The target was an ESAT-6-like protein from Mycobacteriales, a member of a family of small helical proteins. Its binding site ran along its helices and the loop between them, a long strip of aromatic and aliphatic side chains bordered by charged ones.

Target sequence: MTSEFEFDLEHIDQVTARARGFKEFFAEHLDQLESTVQGLMQSGQWTGAAAAAYAEEHRVWVAAAREVLEGLARMEEAGRTAHESYSEATDVNLRMTGG

The starting design, a helical minibinder of 94 residues: DRRRVRELARAGERLADRVEEAVRTESAREPSRGERRAEREAAELGLQLLLLTDAFAEFLRREVPPEDADESDREIVDRLRRRLAAFREFVARV

Computed backbone of the complex, before any changes:
């Protein structure tokens, strides 16, 4: 019979894996977007007030996106810490049940 | 994290507004071929930013317990998706 602690560990592992996967997806796309914007600005093909306004709004968006990445990293770490706590509780239960 | 979704969505919408403003302004001035290409690239980048924002909102929606969700969260997502659809059509025209 699977204990509820083992079910909780599987759920925590799934949440942690999804947070890690999305963090990596988001970071990769953010890096790609930053590189592309830099290339656009360095091309000299788009200049003037409109290009300057776009570059400023892009900087604002990137700052917000970096905060998103920090939040995702905290979610991943929280899941890892919870997994360690439940893993210790599960080990105690297994020793008590002789499992 | 709902606060982060709102901030990111607001920034993305402002960026899309700047692209649309730039295209409208340059249409009045007959842009060069290089300027038109740069505008298209900027529009595509704006669309990617909005799509990434939507992906984050969807991720948070799946990870946040339903009892914490409210109509404000649905309103933010609905508005973002309407803006995304409209901007996708705009990008197709550029």
């Amino acid at each position: 019979m699977t204990s509820e602690f083992e079910f909780d560990l599987e759920h925590i592992d799934q949440v942690t894996a999804r947070a890690r996967g999305f963090k990596e997806f988001f970071a990769e796309h953010l890096d790609q977007l930053e590189s592309t914007v830099q290339g656009l600005m360095q091309s000299g093909q788009w200049t003037g007030a409109a290009a300057a306004a776009y570059a400023e709004e892009h900087r604002v968006w990137v700052a917000a996106a970096r905060e998103v990445l920090e939040g995702l990293a905290r979610m991943e770490e929280a899941g890892r810490t919870a997994h360690e706590s439940y893993s210790e509780a599960t080990d105690v239960n297994l020793r008590m049940t002789g499992g | 994290d709902r606060r982060r979704v709102r901030e990111l969505a607001r920034a993305g919408e402002r960026l899309a507004d700047r692209v649309e403003e730039a295209v409208r302004t340059e249409s009045a001035r007959e842009p060069s071929r290089g300027e038109r290409r740069a505008e298209r690239e900027a529009a595509e980048l704006g669309l990617q930013l909005l799509l990434l924002t939507d992906a984050f909102a969807e991720f948070l929606r799946r990870e946040v317990p339903p009892e914490d969700a409210d109509e404000s969260d649905r309103e933010i997502v609905d508005r973002l998706r309407r803006r995304l659809a409209a901007f996708r059509e705009f990008v197709a025209r550029v």

Nothing was measured in the laboratory; all structures and binding effects were computational predictions. Each mutant was made from, and compared with, the baseline, meaning the best design up to that point.

## Mutant 1: R18N and F59I

R18N with F59I made predicted binding weaker. In the baseline, binder R18 on helix 1 formed a salt bridge with target E57, while F59 on helix 2 lay against target R18, A19, F22, L72 and M75. The mutant could not be placed reliably, so the lost charge and the lost ring were only possible causes. The starting design remained the baseline.

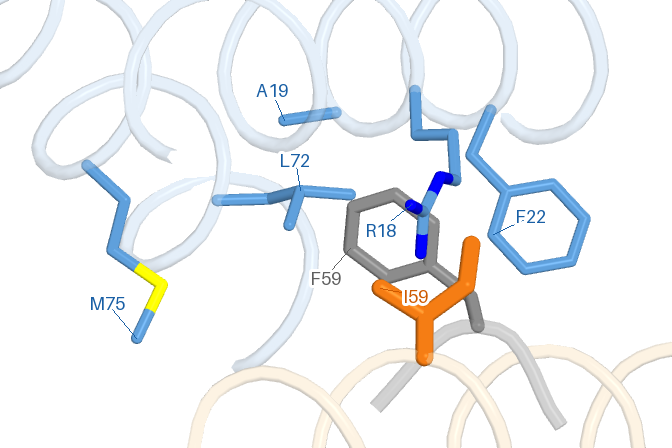
F59I, with the old side chain in gray, the new one in orange, and target R18, A19, F22, L72 and M75 in blue. In every panel, a dashed line is a polar contact in that particular model; the description keeps to bonds found in a majority of the models.

## Mutant 2: A55E and E63Y

What A55E and E63Y did to modelled binding was reduce it. On helix 2, A55 had touched target F22, and E63 had paired with target R18 while resting on M75. No dependable pose emerged, but a carboxylate beside an aromatic ring and a broken salt bridge were both plausible costs. Neither mutation was kept.

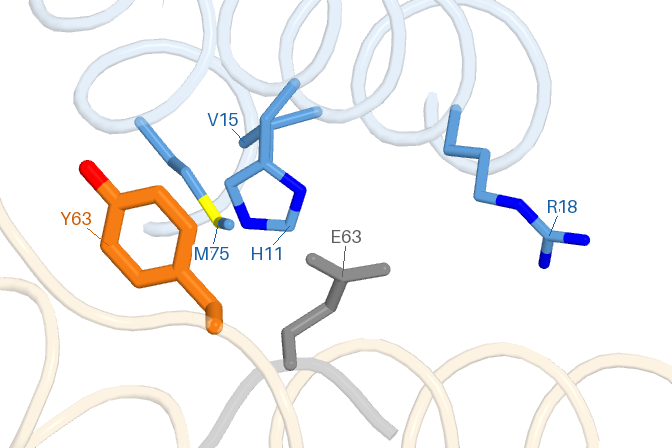
E63Y beside target H11, V15, R18 and M75.

## Mutant 3: T53V and F59L

T53V with F59L was predicted to leave the binder less able to bind. T53 on helix 2 had only grazed target W61, whereas F59 had occupied a broad hydrophobic patch. Leucine may have covered that patch less well, although the mutant's placement was uncertain. The baseline stood.

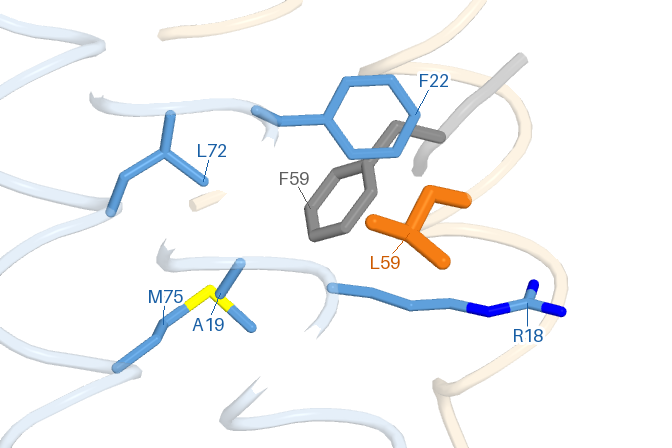
F59L among target R18, A19, F22, L72 and M75.

## Mutant 4: F59L and L80A

Once F59L and L80A were in the sequence, computed affinity was lower, and the pair was dropped. L80 on helix 3 had no lasting contact with the target, though it may have supported the binder's fold. Again the pose was unreliable. Repeated setbacks on replacing binder F59 suggested that its ring mattered, but each involved a second mutation.

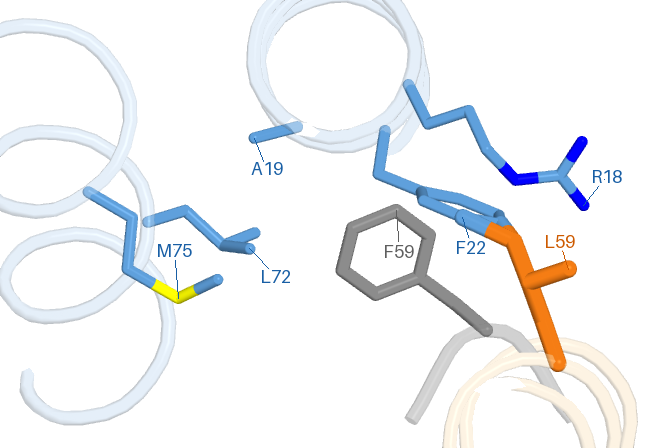
F59L facing target F22, L72 and M75.

## Mutant 5: E41Q and L49S

Here E41Q and L49S raised predicted binding greatly, and this mutant became the baseline. Both sat on helix 2. Q41 settled against target L40, which the glutamate had only brushed. S49 kept the leucine's contact with target W61 but gave up target L33, which binder L45 picked up. Binder A22 also reached target W46.

A neutral amide probably suited a hydrophobic neighbour better than a charge, and a smaller residue at 49 may have eased crowding. Their contributions could not be separated.

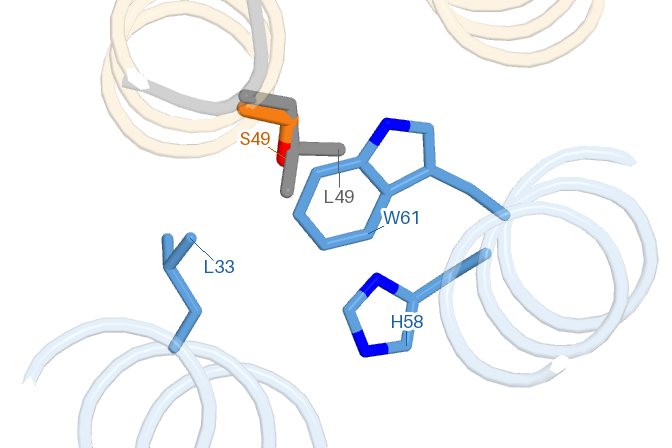
L49S near target L33, H58 and W61.

## Mutant 6: D1I and S49W

D1I with S49W made modelled binding far weaker, and both were discarded. At the binder's N-terminus, I1 rested on target G71. W49 touched target L33, V37, Y54, H58 and W61, yet binder R18 lost its salt bridge to target E57, and binder L45 lost target L33. The bulky indole may have wedged the helices apart: more contacts at one position need not mean a better overall fit.

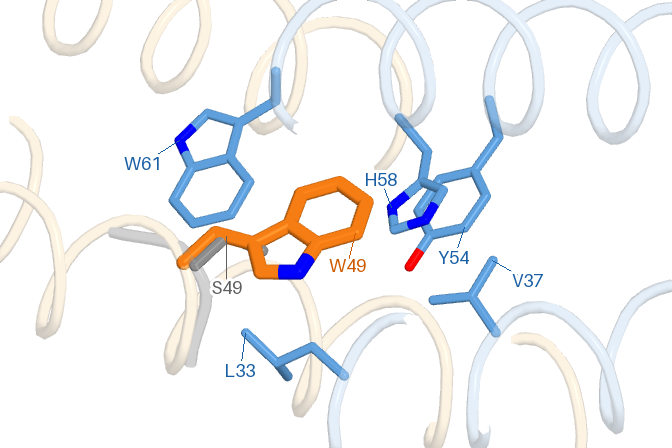
S49W among target L33, V37, Y54, H58 and W61.

## Mutant 7: R18K and L45Y

Relative to the baseline, the computed effect of R18K and L45Y was to reduce binding. Binder K18 still touched target E57 but lacked the arginine's salt bridge and its contact with target A53. On helix 2, Y45 kept target T36 and V37 while trading L33 for L40. Either lysine's shorter reach or tyrosine's bulk could have been responsible, and neither was retained.

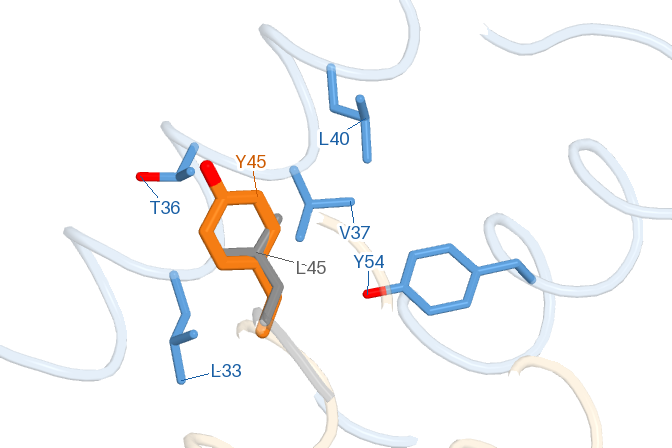
L45Y with target L33, T36, V37, L40 and Y54.

## Mutant 8: F56A

The F56A mutant was expected to be far better able to bind the target, and it became the baseline. On helix 2, the phenylalanine had met target F22, V68 and L72; the alanine met F22 and F26. The gain came despite losses elsewhere, including the salt bridge from binder R18 to target E57. Since this mutation came alone, the credit was its own. The target already supplied large rings here, and a methyl group probably fitted against them more easily than another ring.

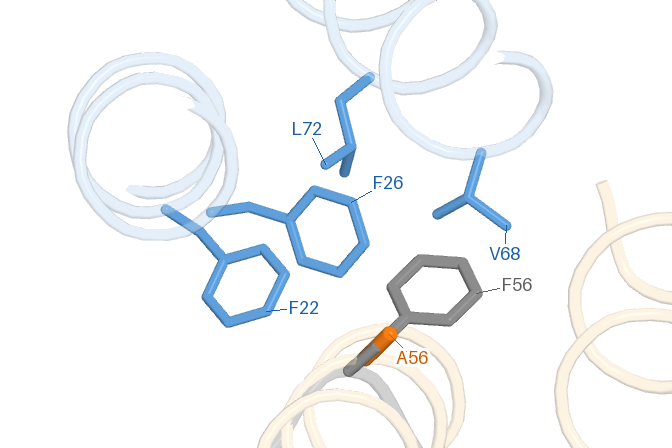
F56A opposite target F22, F26, V68 and L72.

## Mutant 9: D1L and E39L

With D1L and E39L in place, predicted affinity was higher, and both joined the baseline. Each acidic residue had scarcely reached the target. Now L1 lay on target G71 and L72, and L39 on helix 2 leaned against target W46. Binder R4, V5 and R18 also gained contacts with target G71, V68 and Y54, respectively. Leucine likely suited these nonpolar surfaces at opposite ends of the site, though either mutation might have dominated.

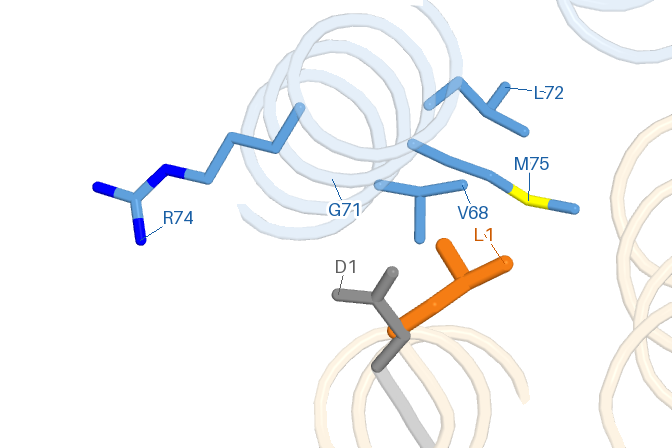
D1L near target V68, G71, L72, R74 and M75.

## Mutant 10: L1F and Q41I

Here L1F and Q41I kept modelled binding about steady, so the baseline was unchanged. F1 extended to target V68 and M75, while I41 stayed on target L40. Binder S49 gained a hydrogen bond to target H58, but binder A56 and V64 lost target F26 and M75, respectively. Gains and losses may have cancelled.

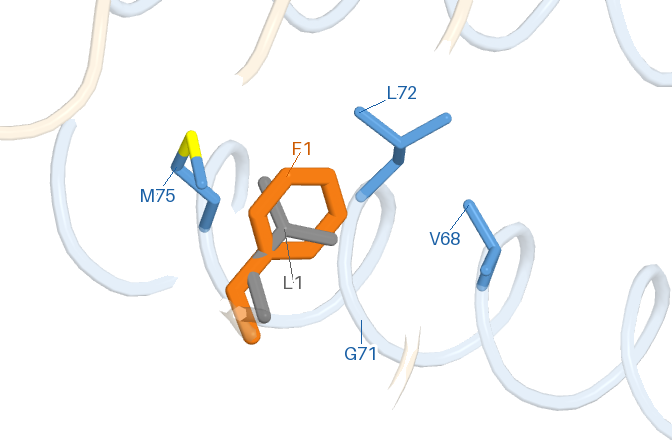
L1F alongside target V68, G71, L72 and M75.

## Mutant 11: Q41M

Q41M made no real difference to predicted binding and was not adopted. Methionine touched target L40 just as glutamine had, suggesting that extra hydrophobicity offered little at this position.

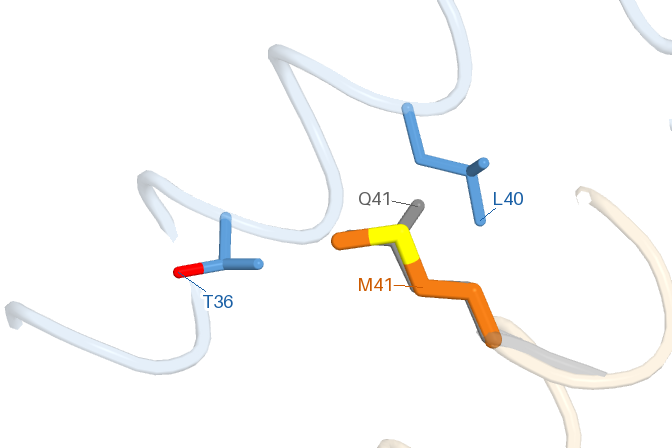
Q41M beside target T36 and L40.

## Mutant 12: S49V and F87Y

What S49V and F87Y did to computed binding was essentially nothing. V49 retained target W61, and residue 87 on helix 3 made no steady contact in either form. Binder R14 and L15 shed some packing without evident net cost. Position 49 thus appeared to need compactness more than a hydroxyl group. The baseline stayed.

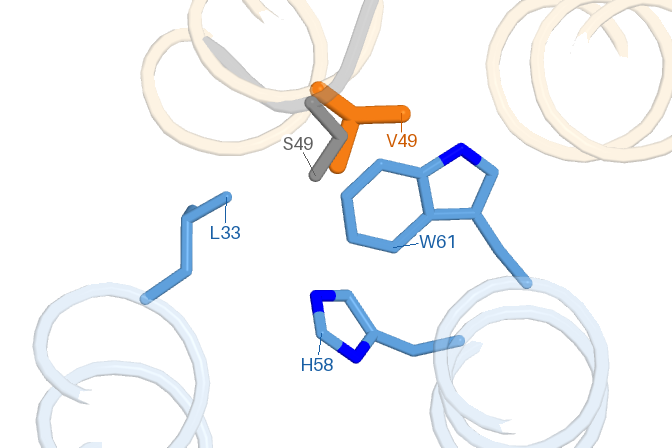
S49V next to target L33, H58 and W61.

## Mutant 13: R4A

R4A was predicted to leave the binder about as able to bind as before. On helix 1, R4 had formed a salt bridge with target E67, hydrogen-bonded to its backbone, and stretched across target V68, E70 and G71. Alanine merely touched E67 and V68. Exposed polar bonds often contribute little, and removing the positive charge near target R74 may have offset their loss. The baseline kept its arginine.

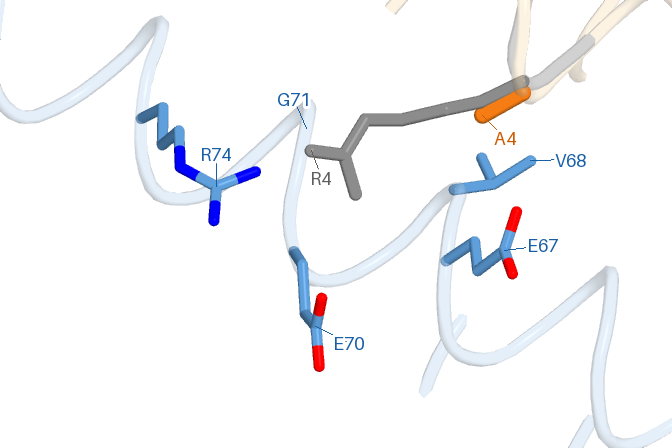
R4A with target E67, V68, E70, G71 and R74.

## Mutant 14: A38I and T53V

Once A38I and T53V were introduced, expected affinity was essentially unchanged, and neither was carried forward. On helix 2, I38 reached the same target loop residues as alanine, Q45 and W46. V53 replaced a hydrogen bond to target W61 with nonpolar contact, and binder E26 lost its hydrogen bond to target W46. Neither bond seemed indispensable.

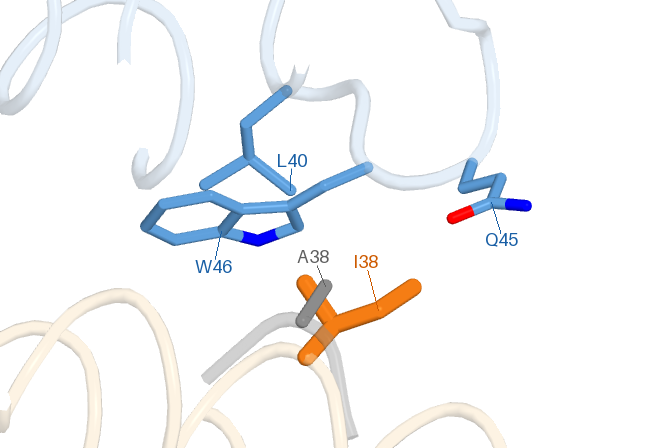
A38I by target L40, Q45 and W46.

## Mutant 15: A11I

Here A11I held predicted binding roughly level and was set aside. On helix 1, isoleucine added target V60 to the existing contact with W61. However, binder L15 and R18 both lost target Y54, and R18 also lost target A53, so the local gain was perhaps paid for further along the helix.

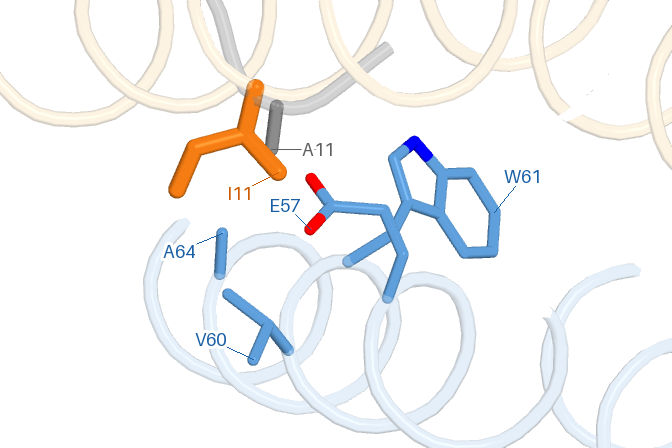
A11I facing target E57, V60, W61 and A64.

## Mutant 16: G46Y and A56P

G46Y with A56P made computed binding far weaker, and the pair was rejected. Y46 pressed on target Y54, which glycine had hardly touched, and P56 added target V68 to F22 and F26. Contacts along helix 1 shifted: binder L8 lost target F26 and L15 lost target H58, although R18 regained its salt bridge with target E57. The contacts alone did not explain so large a drop. Proline may have distorted helix 2, or tyrosine may have crowded a tight gap.

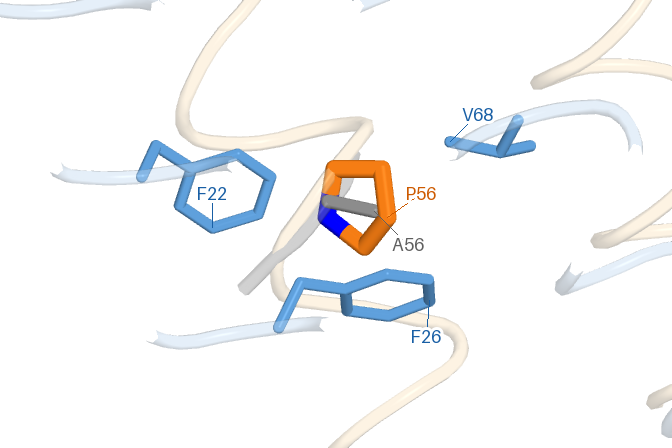
A56P opposite target F22, F26 and V68.

## The final design and the target's preferences

The best design was mutant 9, which carried D1L, E39L, E41Q, L49S and F56A and was predicted to bind far better than the start.

Final sequence: LRRRVRELARAGERLADRVEEAVRTESAREPSRGERRALRQAAELGLQSLLLTDAAAEFLRREVPPEDADESDREIVDRLRRRLAAFREFVARV

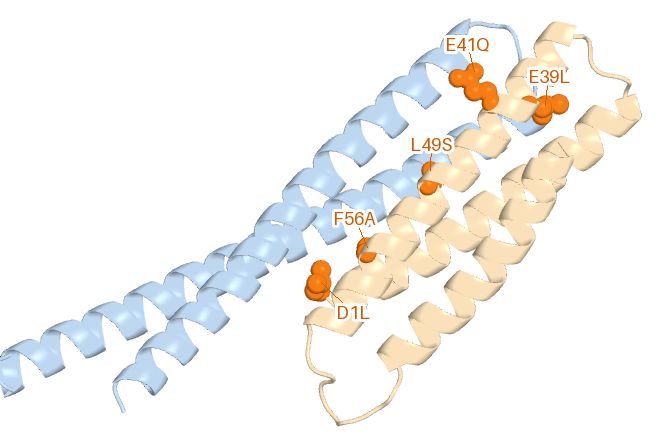
The whole final complex, with the target in pale blue, the binder in pale orange, and side chains that differ from the start as orange spheres.

The predictions favored a largely hydrophobic face with small residues opposite the target's big rings. Binder L8, L15 and L52 surrounded target W61, L45 lay on target T36 and V37, and F59 covered target F22, L72 and M75. The clearest preference was for alanine at binder position 56, with compact serine or valine suiting 49. Leucines at 1 and 39 were favored as a pair over acidic residues, and several uncharged side chains served at 41. Binder R14 and E63 supplied flanking salt bridges to target E57 and R18, while binder positions 4, 11, 38 and 53 tolerated the substitutions tried.

The predictions argued most directly against phenylalanine at binder position 56. On the less certain evidence of paired mutations, they also disfavored bulk at 45, 46 or 49, proline at 56, a negative charge at 55, and replacing the binder's R18, F59 or E63.